The surface this nanobody covered on its target, a DUF6228 family protein from Variovorax paradoxus, ran along a β-strand and onto neighbouring strands and loops, mixing hydrophobic and charged side chains. All structures and outcomes here were computed rather than measured, so every effect on binding is a prediction.

Target sequence: MGEFVVTSEREAKLRFHSRRYQRQGSLVSYDVTLEGHRFSATARVGNSELGTSPVVLFNQMVAEPSGWEGEKSWAALDGEMSMAATTDSLGHVNLEVNLDPRDGPPEWYVRLTMVLEVGSLEQLAAKAGAFFGQQEVRP

Starting nanobody, numbered sequentially along the chain: QVQLQESGGGLVQPGGSLRLSCAASGDTSSIYSVGWYRQSPGKQRELVATIIGPELELHVYSVKGRFTISRENAKNAWYLQMNSLKPEDTGVYYCHAISEDDDESWGQGTQVTVSS

In silico complex, binder last:
């Protein structure tokens, strides 16, 4: 599977794609694209063995299907991407995604605020696990 | 057509805060992007932050952590919350709207002056 896509109830998309591996099969980096109406932004995100992948956040959300107080969050080790999730009383998850590219001069950052249904979280966590768990020997 | 009116500018000391407001009137249902630009004396107008559609915000890096853009749909209004202001933030701030048919509208601008 070449990509993992999270689609907001409104129209924006968060797309993980373009995985890169070391010769020994460890995931090194991937691209993240935030897509909105007539706009897109792409940043490269590192996958350090000292850090975690976004799958951690999706698994944390699935573990509390009734919702949670405060914020659940994840960030790439160098801060080039972060996510924060809150819930509301109507069964929605508000997912804030920040891209802050670190592979060049600091010029811009983008924030995407997505709305997800709690009922979609198990499928999203499974897709995240598949994307971030895939070994290089496939292609 | 879309008409824009800014407010909230003024004189503030370094480290202070201001909140700019942009109120839109006219055919506002076609607006897909509203942004804030600023122009310092002798310089070109530059983007500060913009909201694109219902979900995306783009900011220049120099305002990271200090400025927040937001919208209030019930009032057809957009805001720029400016915290930790610096003298280099001094300038005229303009609201800018782009409609689905690519028509552009600009406000008249509001002066922000940051000085000790």

The binder's CDR2 and the framework after it lay alongside that strand, with Glu55, Glu57, His59 and Tyr61 making backbone hydrogen bonds to target Thr113, Arg111, Tyr109 and Glu107, respectively. CDR1 and CDR3 met target His37 and Arg38. This design was the first running best.

Round 1 combined S30G, Y32F, E55I and L58I. Ser30 had no stable contact, Tyr32 lay against target His37 and Arg38, Glu55 hydrogen-bonded to target Ser8 and the Ala12 backbone, and Leu58 touched target Phe39, Trp108 and Val110. The predicted binding outlook was strongly negative. No reliable pose emerged, and no single change could be blamed.

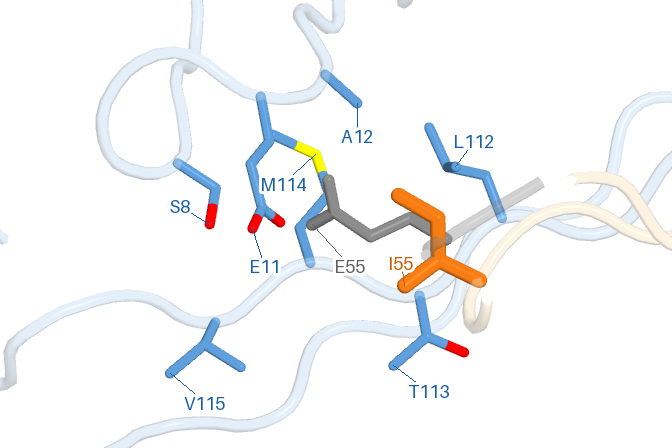
E55I near target Ser8, Ala12 and Thr113, with the old side chain gray, the new one orange and target residues blue. Each close-up shows one of several predicted models, with close polar atoms joined by dashes; only those that persist from model to model count as bonds in the text.

Round 2 tried E55G, L56W, E100S and D102Q. Beside Glu55 and its hydrogen bonds, Leu56 sat against target Gly36, Phe39 and Leu112, while binder Glu100 and Asp102 formed salt bridges with target Arg38. My read of the prediction was a large loss in affinity. The binder could not be placed confidently; lost charge pairs and a crowded tryptophan were both plausible causes.

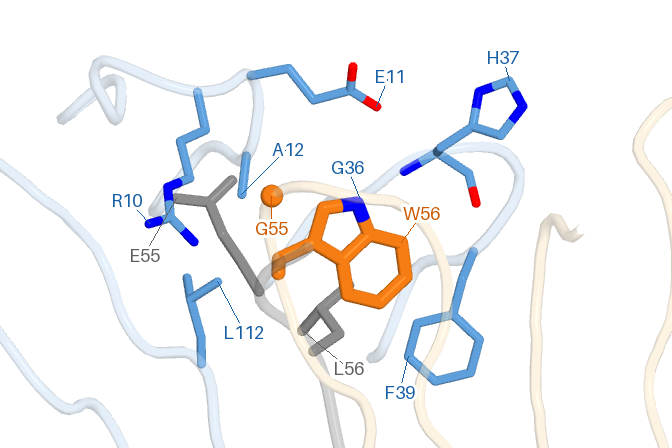
L56W and E55G, laid onto the earlier pose, near target Arg10, Phe39 and Leu112.

Round 3 made L58Y alone, where leucine touched target Phe39, Trp108 and Val110. Binding was computed to be weaker. Tyrosine reached the same three residues, but binder Lys64 and Glu100 lost their packing against target Asp100 and His37. The larger ring may have nudged the binder out of its seat.

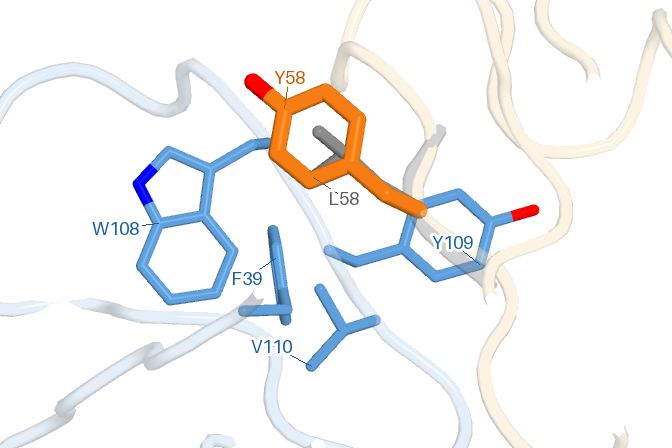
L58Y beside target Phe39, Trp108 and Val110.

Round 4 brought P54G, L56E, E57Y and L58I into CDR2. Pro54 had rested on target Arg10, both leucines on target Phe39, and Glu57 had a salt bridge to target Arg111. Adding these changes was expected to weaken binding. The pose was uncertain, though a carboxylate would probably suit Leu56's hydrophobic surroundings poorly.

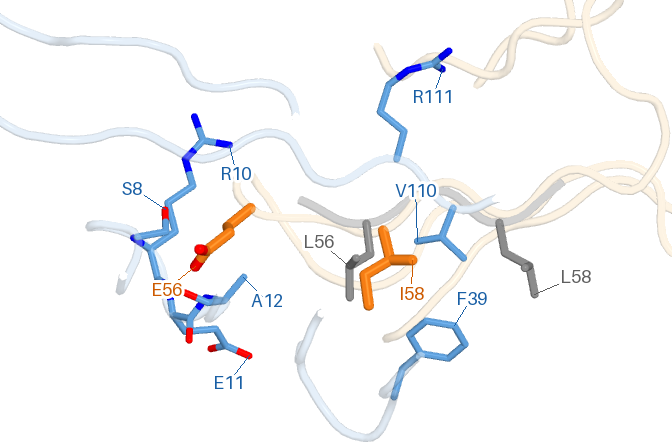
L56E and L58I, laid onto the earlier pose, near target Phe39, Val110 and Arg111.

Round 5 combined Y32L, L56E, L58W and S99G, replacing the tyrosine against target His37 and Arg38, both leucines on target Phe39, and a CDR3 serine that grazed Arg38. Once these were introduced, the modelled interaction weakened greatly. There was no dependable pose, but I suspected charge and bulk around Phe39.

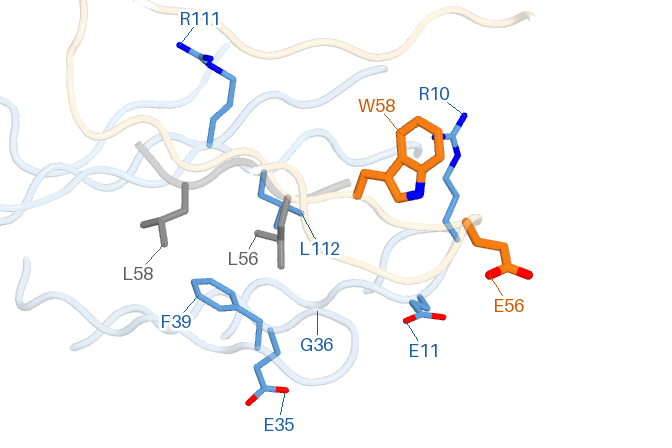
L56E and L58W, laid onto the earlier pose, near target Gly36, Phe39 and Leu112.

Round 6 isolated E55I, removing a glutamate that lay against target Arg10 and hydrogen-bonded to Ser8 and Ala12. The computed outlook was strongly negative, with no settled pose. In the loop as it stood, those polar contacts apparently supplied something isoleucine could not.

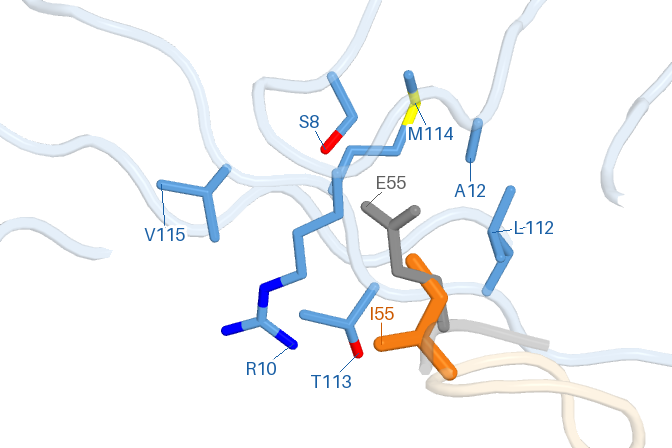
E55I near target Ser8, Arg10 and Ala12.

Round 7 tried E55D at the same contact with target Ser8, Arg10 and Ala12. I read the prediction as a loss in affinity, and the pose was again unresolved. Aspartate keeps the charge but is one carbon shorter, so reach probably mattered too.

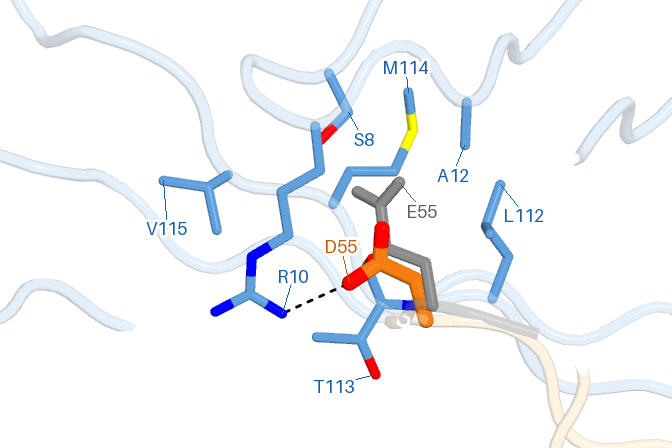
E55D near target Ser8, Arg10 and Thr113.

Round 8 made S99P in CDR3, where serine only brushed target Arg38. Binding was computed to be tighter, and this became the running best. Proline made no lasting target contact, and binder Asp102 lost its salt bridge to Arg38, so the contacts at this site did not explain the gain. Proline may have stiffened the loop in a useful shape.

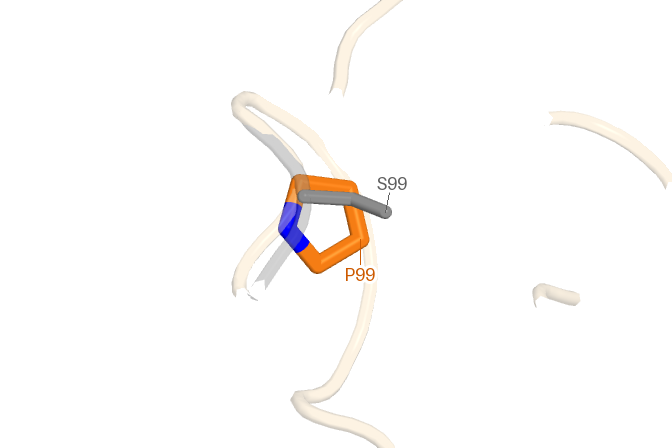
S99P, with no target residue close enough to draw.

Round 9 put E55I on the Pro99 design, in which Glu55 also had a salt bridge to target Arg10 and a hydrogen bond to the target's Glu11 backbone. Adding it was expected to make binding much weaker. No trustworthy pose remained, consistent with this loop still depending on its polar anchor.

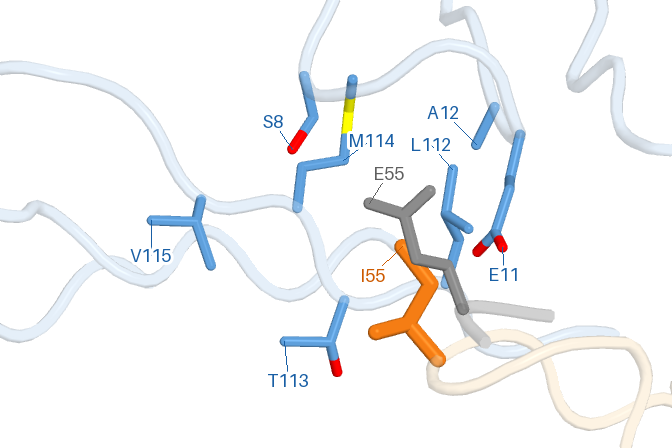
E55I near target Ser8, Glu11 and Ala12.

Round 10 made E57L, where glutamate lay along target Arg111 and paired with its charge. With leucine introduced, the predicted interaction weakened sharply. The backbone bond to Arg111 survived, but the side-chain contacts went. Binder Glu55 also lost its bonds to the target's Glu11 and Ala12 backbone, and binder Leu58 left target Trp108, suggesting that the salt bridge had helped seat this version of CDR2.

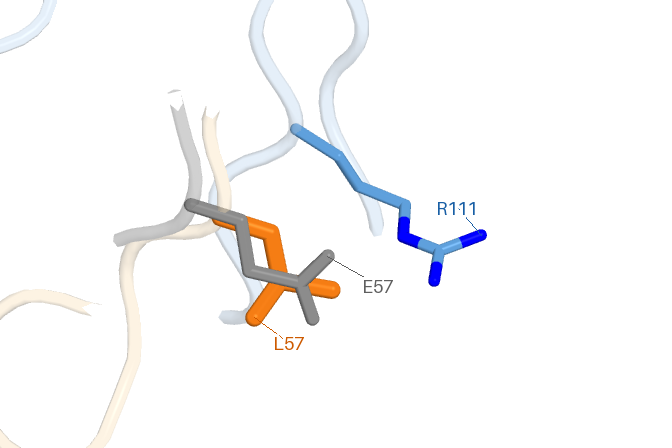
E57L beside target Arg111.

Round 11 combined I52L, L56A, L58P and E100R. The first three positions all touched target Phe39, and Glu100 engaged target His37 and Arg38. The predicted outlook was strongly negative. Without a credible pose I could only list suspects: thinner hydrophobic packing, proline in a paired strand, and arginine facing arginine.

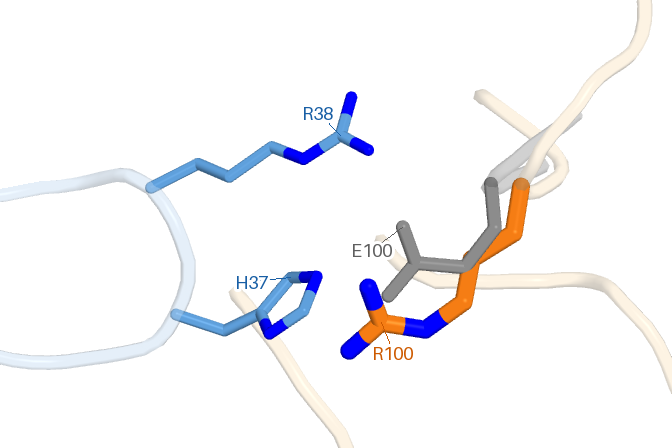
E100R, laid onto the earlier pose, near target His37 and Arg38.

Round 12 tried G53N, P54D, E55I and E57L. Gly53 had grazed target Glu11, Pro54 rested on target Arg10 and Glu11, and the glutamates paired with target Arg10 and Arg111. My read of the prediction was a gain in affinity, and all four changes joined Pro99 in the running best.

Ile55 now packed against target Arg10, Phe39 and Leu112, and both it and Leu57 kept their backbone bonds. Asn53 met target His37, while Asp54 hardly reached Arg10. Binder Tyr32 gained hydrogen bonds to the backbone of target His37 and Arg38, and Leu56 reached target Val110, though Glu100 stopped packing on His37. E55I and E57L had each been very costly alone, so context mattered. Perhaps replacing the Gly-Pro pair reshaped the turn and let isoleucine reach the hydrophobic patch, but no one change could take the credit.

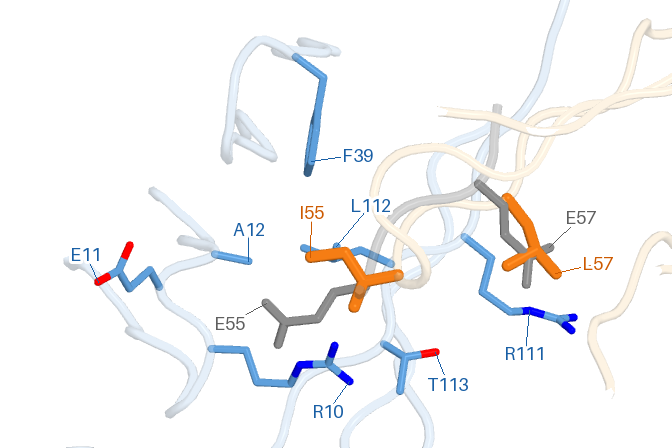
E55I and E57L near target Arg10, Phe39, Arg111 and Leu112.

Round 13 made L56P, where leucine nestled among target Phe39, Val110 and Leu112. Computed binding was far weaker, with no clear pose. Proline probably both removed that packing and distorted the strand.

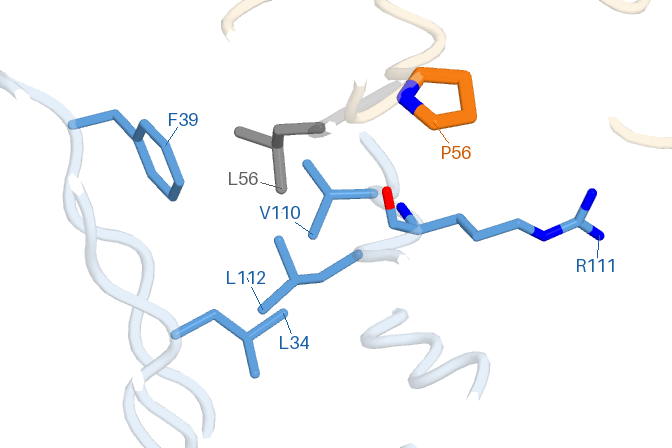
L56P, laid onto the earlier pose, near target Phe39, Val110 and Leu112.

Round 14 tried I55T, where isoleucine touched target Arg10, Phe39 and Leu112. Adding it was expected to weaken binding greatly. Threonine kept the backbone bond to target Thr113 but lost all three packing contacts; binder Asn53 also left target His37, although Leu58 regained target Phe39. Threonine is branched like isoleucine, so its smaller size and polar hydroxyl were the likely problem.

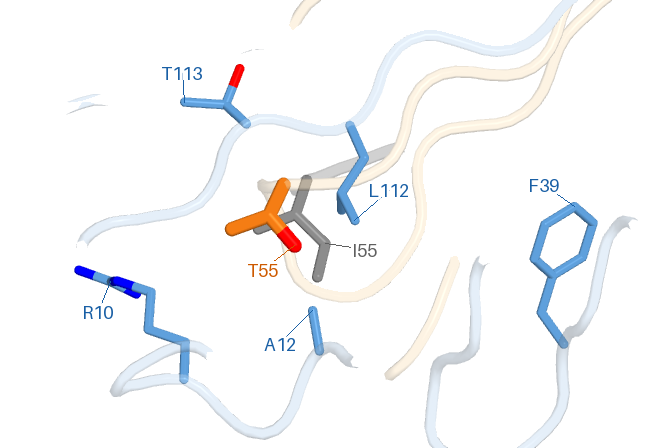
I55T near target Arg10, Phe39 and Leu112.

Round 15 made L57P, where leucine's only steady contact was its backbone bond to target Arg111. Once proline was in, the modelled interaction weakened severely, and the binder had no reliable placement. Proline lacks an amide hydrogen, so it probably broke the strand pairing.

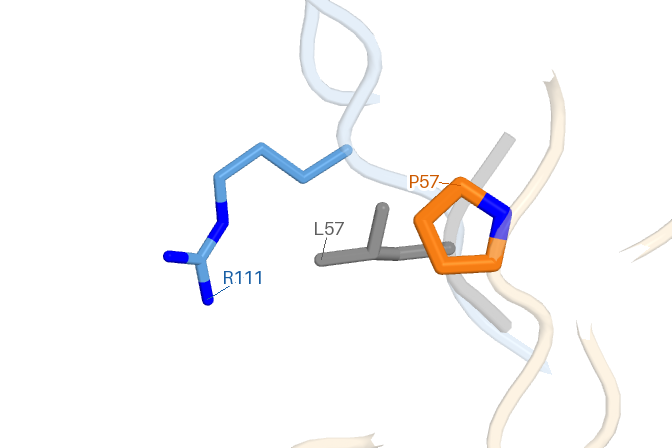
L57P beside target Arg111.

Round 16 tried I55F at the contact with target Arg10, Phe39 and Leu112. The predicted outlook was negative. The ring kept Arg10, Leu112 and the Thr113 backbone bond, but traded Phe39 for target Ala12 and Gly36. Binder Asn53 and Asp54 gained contacts, while Leu56 and His59 lost packing on target Val110 and Tyr109. The extra bulk seemed to shift the strand.

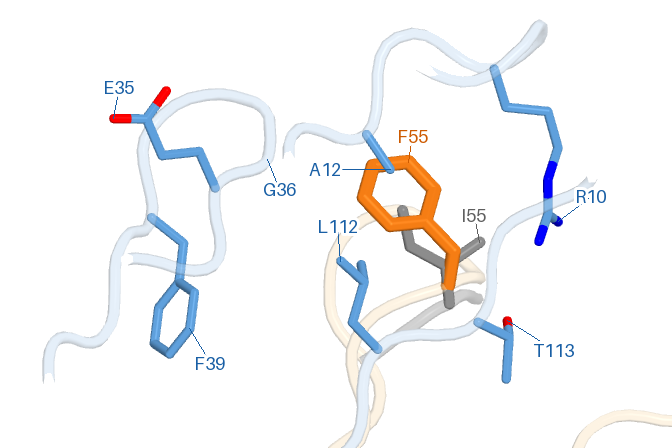
I55F near target Ala12, Gly36, Phe39 and Leu112.

Round 17 combined Y32I, I52K, L56I and H59R. Tyr32 had held target His37 and Arg38, Ile52 and Leu56 touched target Phe39, and His59 lay against target Tyr109. I read the prediction as a large loss in affinity. No convincing pose emerged; losing tyrosine's contacts or placing lysine by Phe39 could each have contributed.

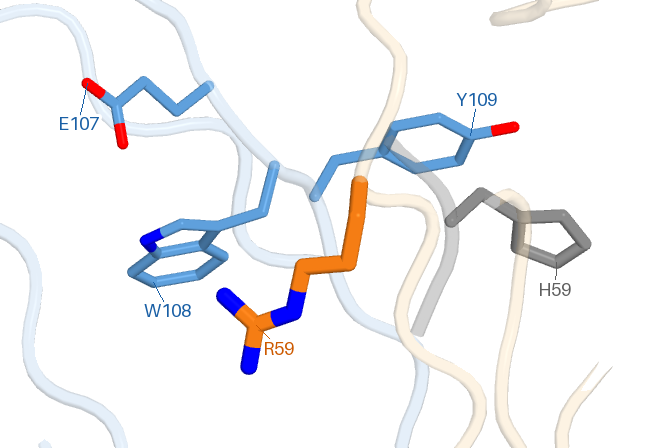
H59R, laid onto the earlier pose, near target Glu107, Trp108 and Tyr109.

The best design overall came from round 12 and carried G53N, P54D, E55I, E57L and S99P. It was predicted to bind far better than the start, with a confidently modelled interface.

Final sequence: QVQLQESGGGLVQPGGSLRLSCAASGDTSSIYSVGWYRQSPGKQRELVATIINDILLLHVYSVKGRFTISRENAKNAWYLQMNSLKPEDTGVYYCHAIPEDDDESWGQGTQVTVSS

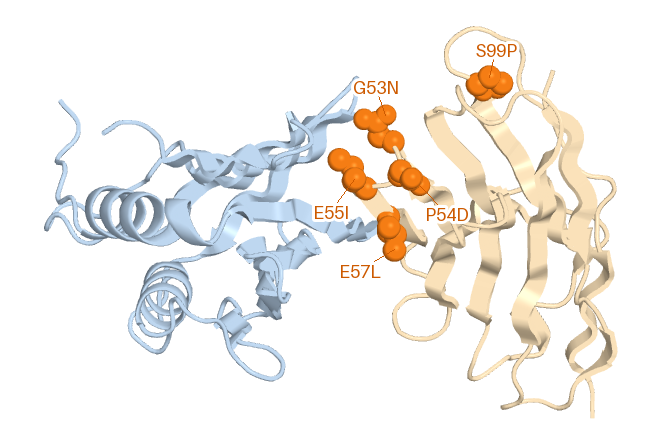
The final complex, with the target pale blue, the binder pale orange and side chains that differ from the start as orange spheres.

What the predictions favored against this target was a binder strand pairing through positions 55, 57, 59 and 61 with target Thr113, Arg111, Tyr109 and Glu107. Around target Phe39, Val110 and Leu112 they favored medium-sized aliphatic side chains: the binder's Ile52, Ile55, Leu56 and Leu58. Ile55 and Leu57 were favored only together with Asn53 and Asp54; with the original turn, glutamate did better at both positions. At the edges, the best design kept Tyr32 and an acidic Glu100 against target His37 and Arg38, Lys64 paired with target Asp100, and proline at 99. The predictions argued against proline at 56 or 57, threonine or phenylalanine in place of Ile55, tyrosine at 58 and, less certainly because they came only in combination, charged residues at 52 or 56.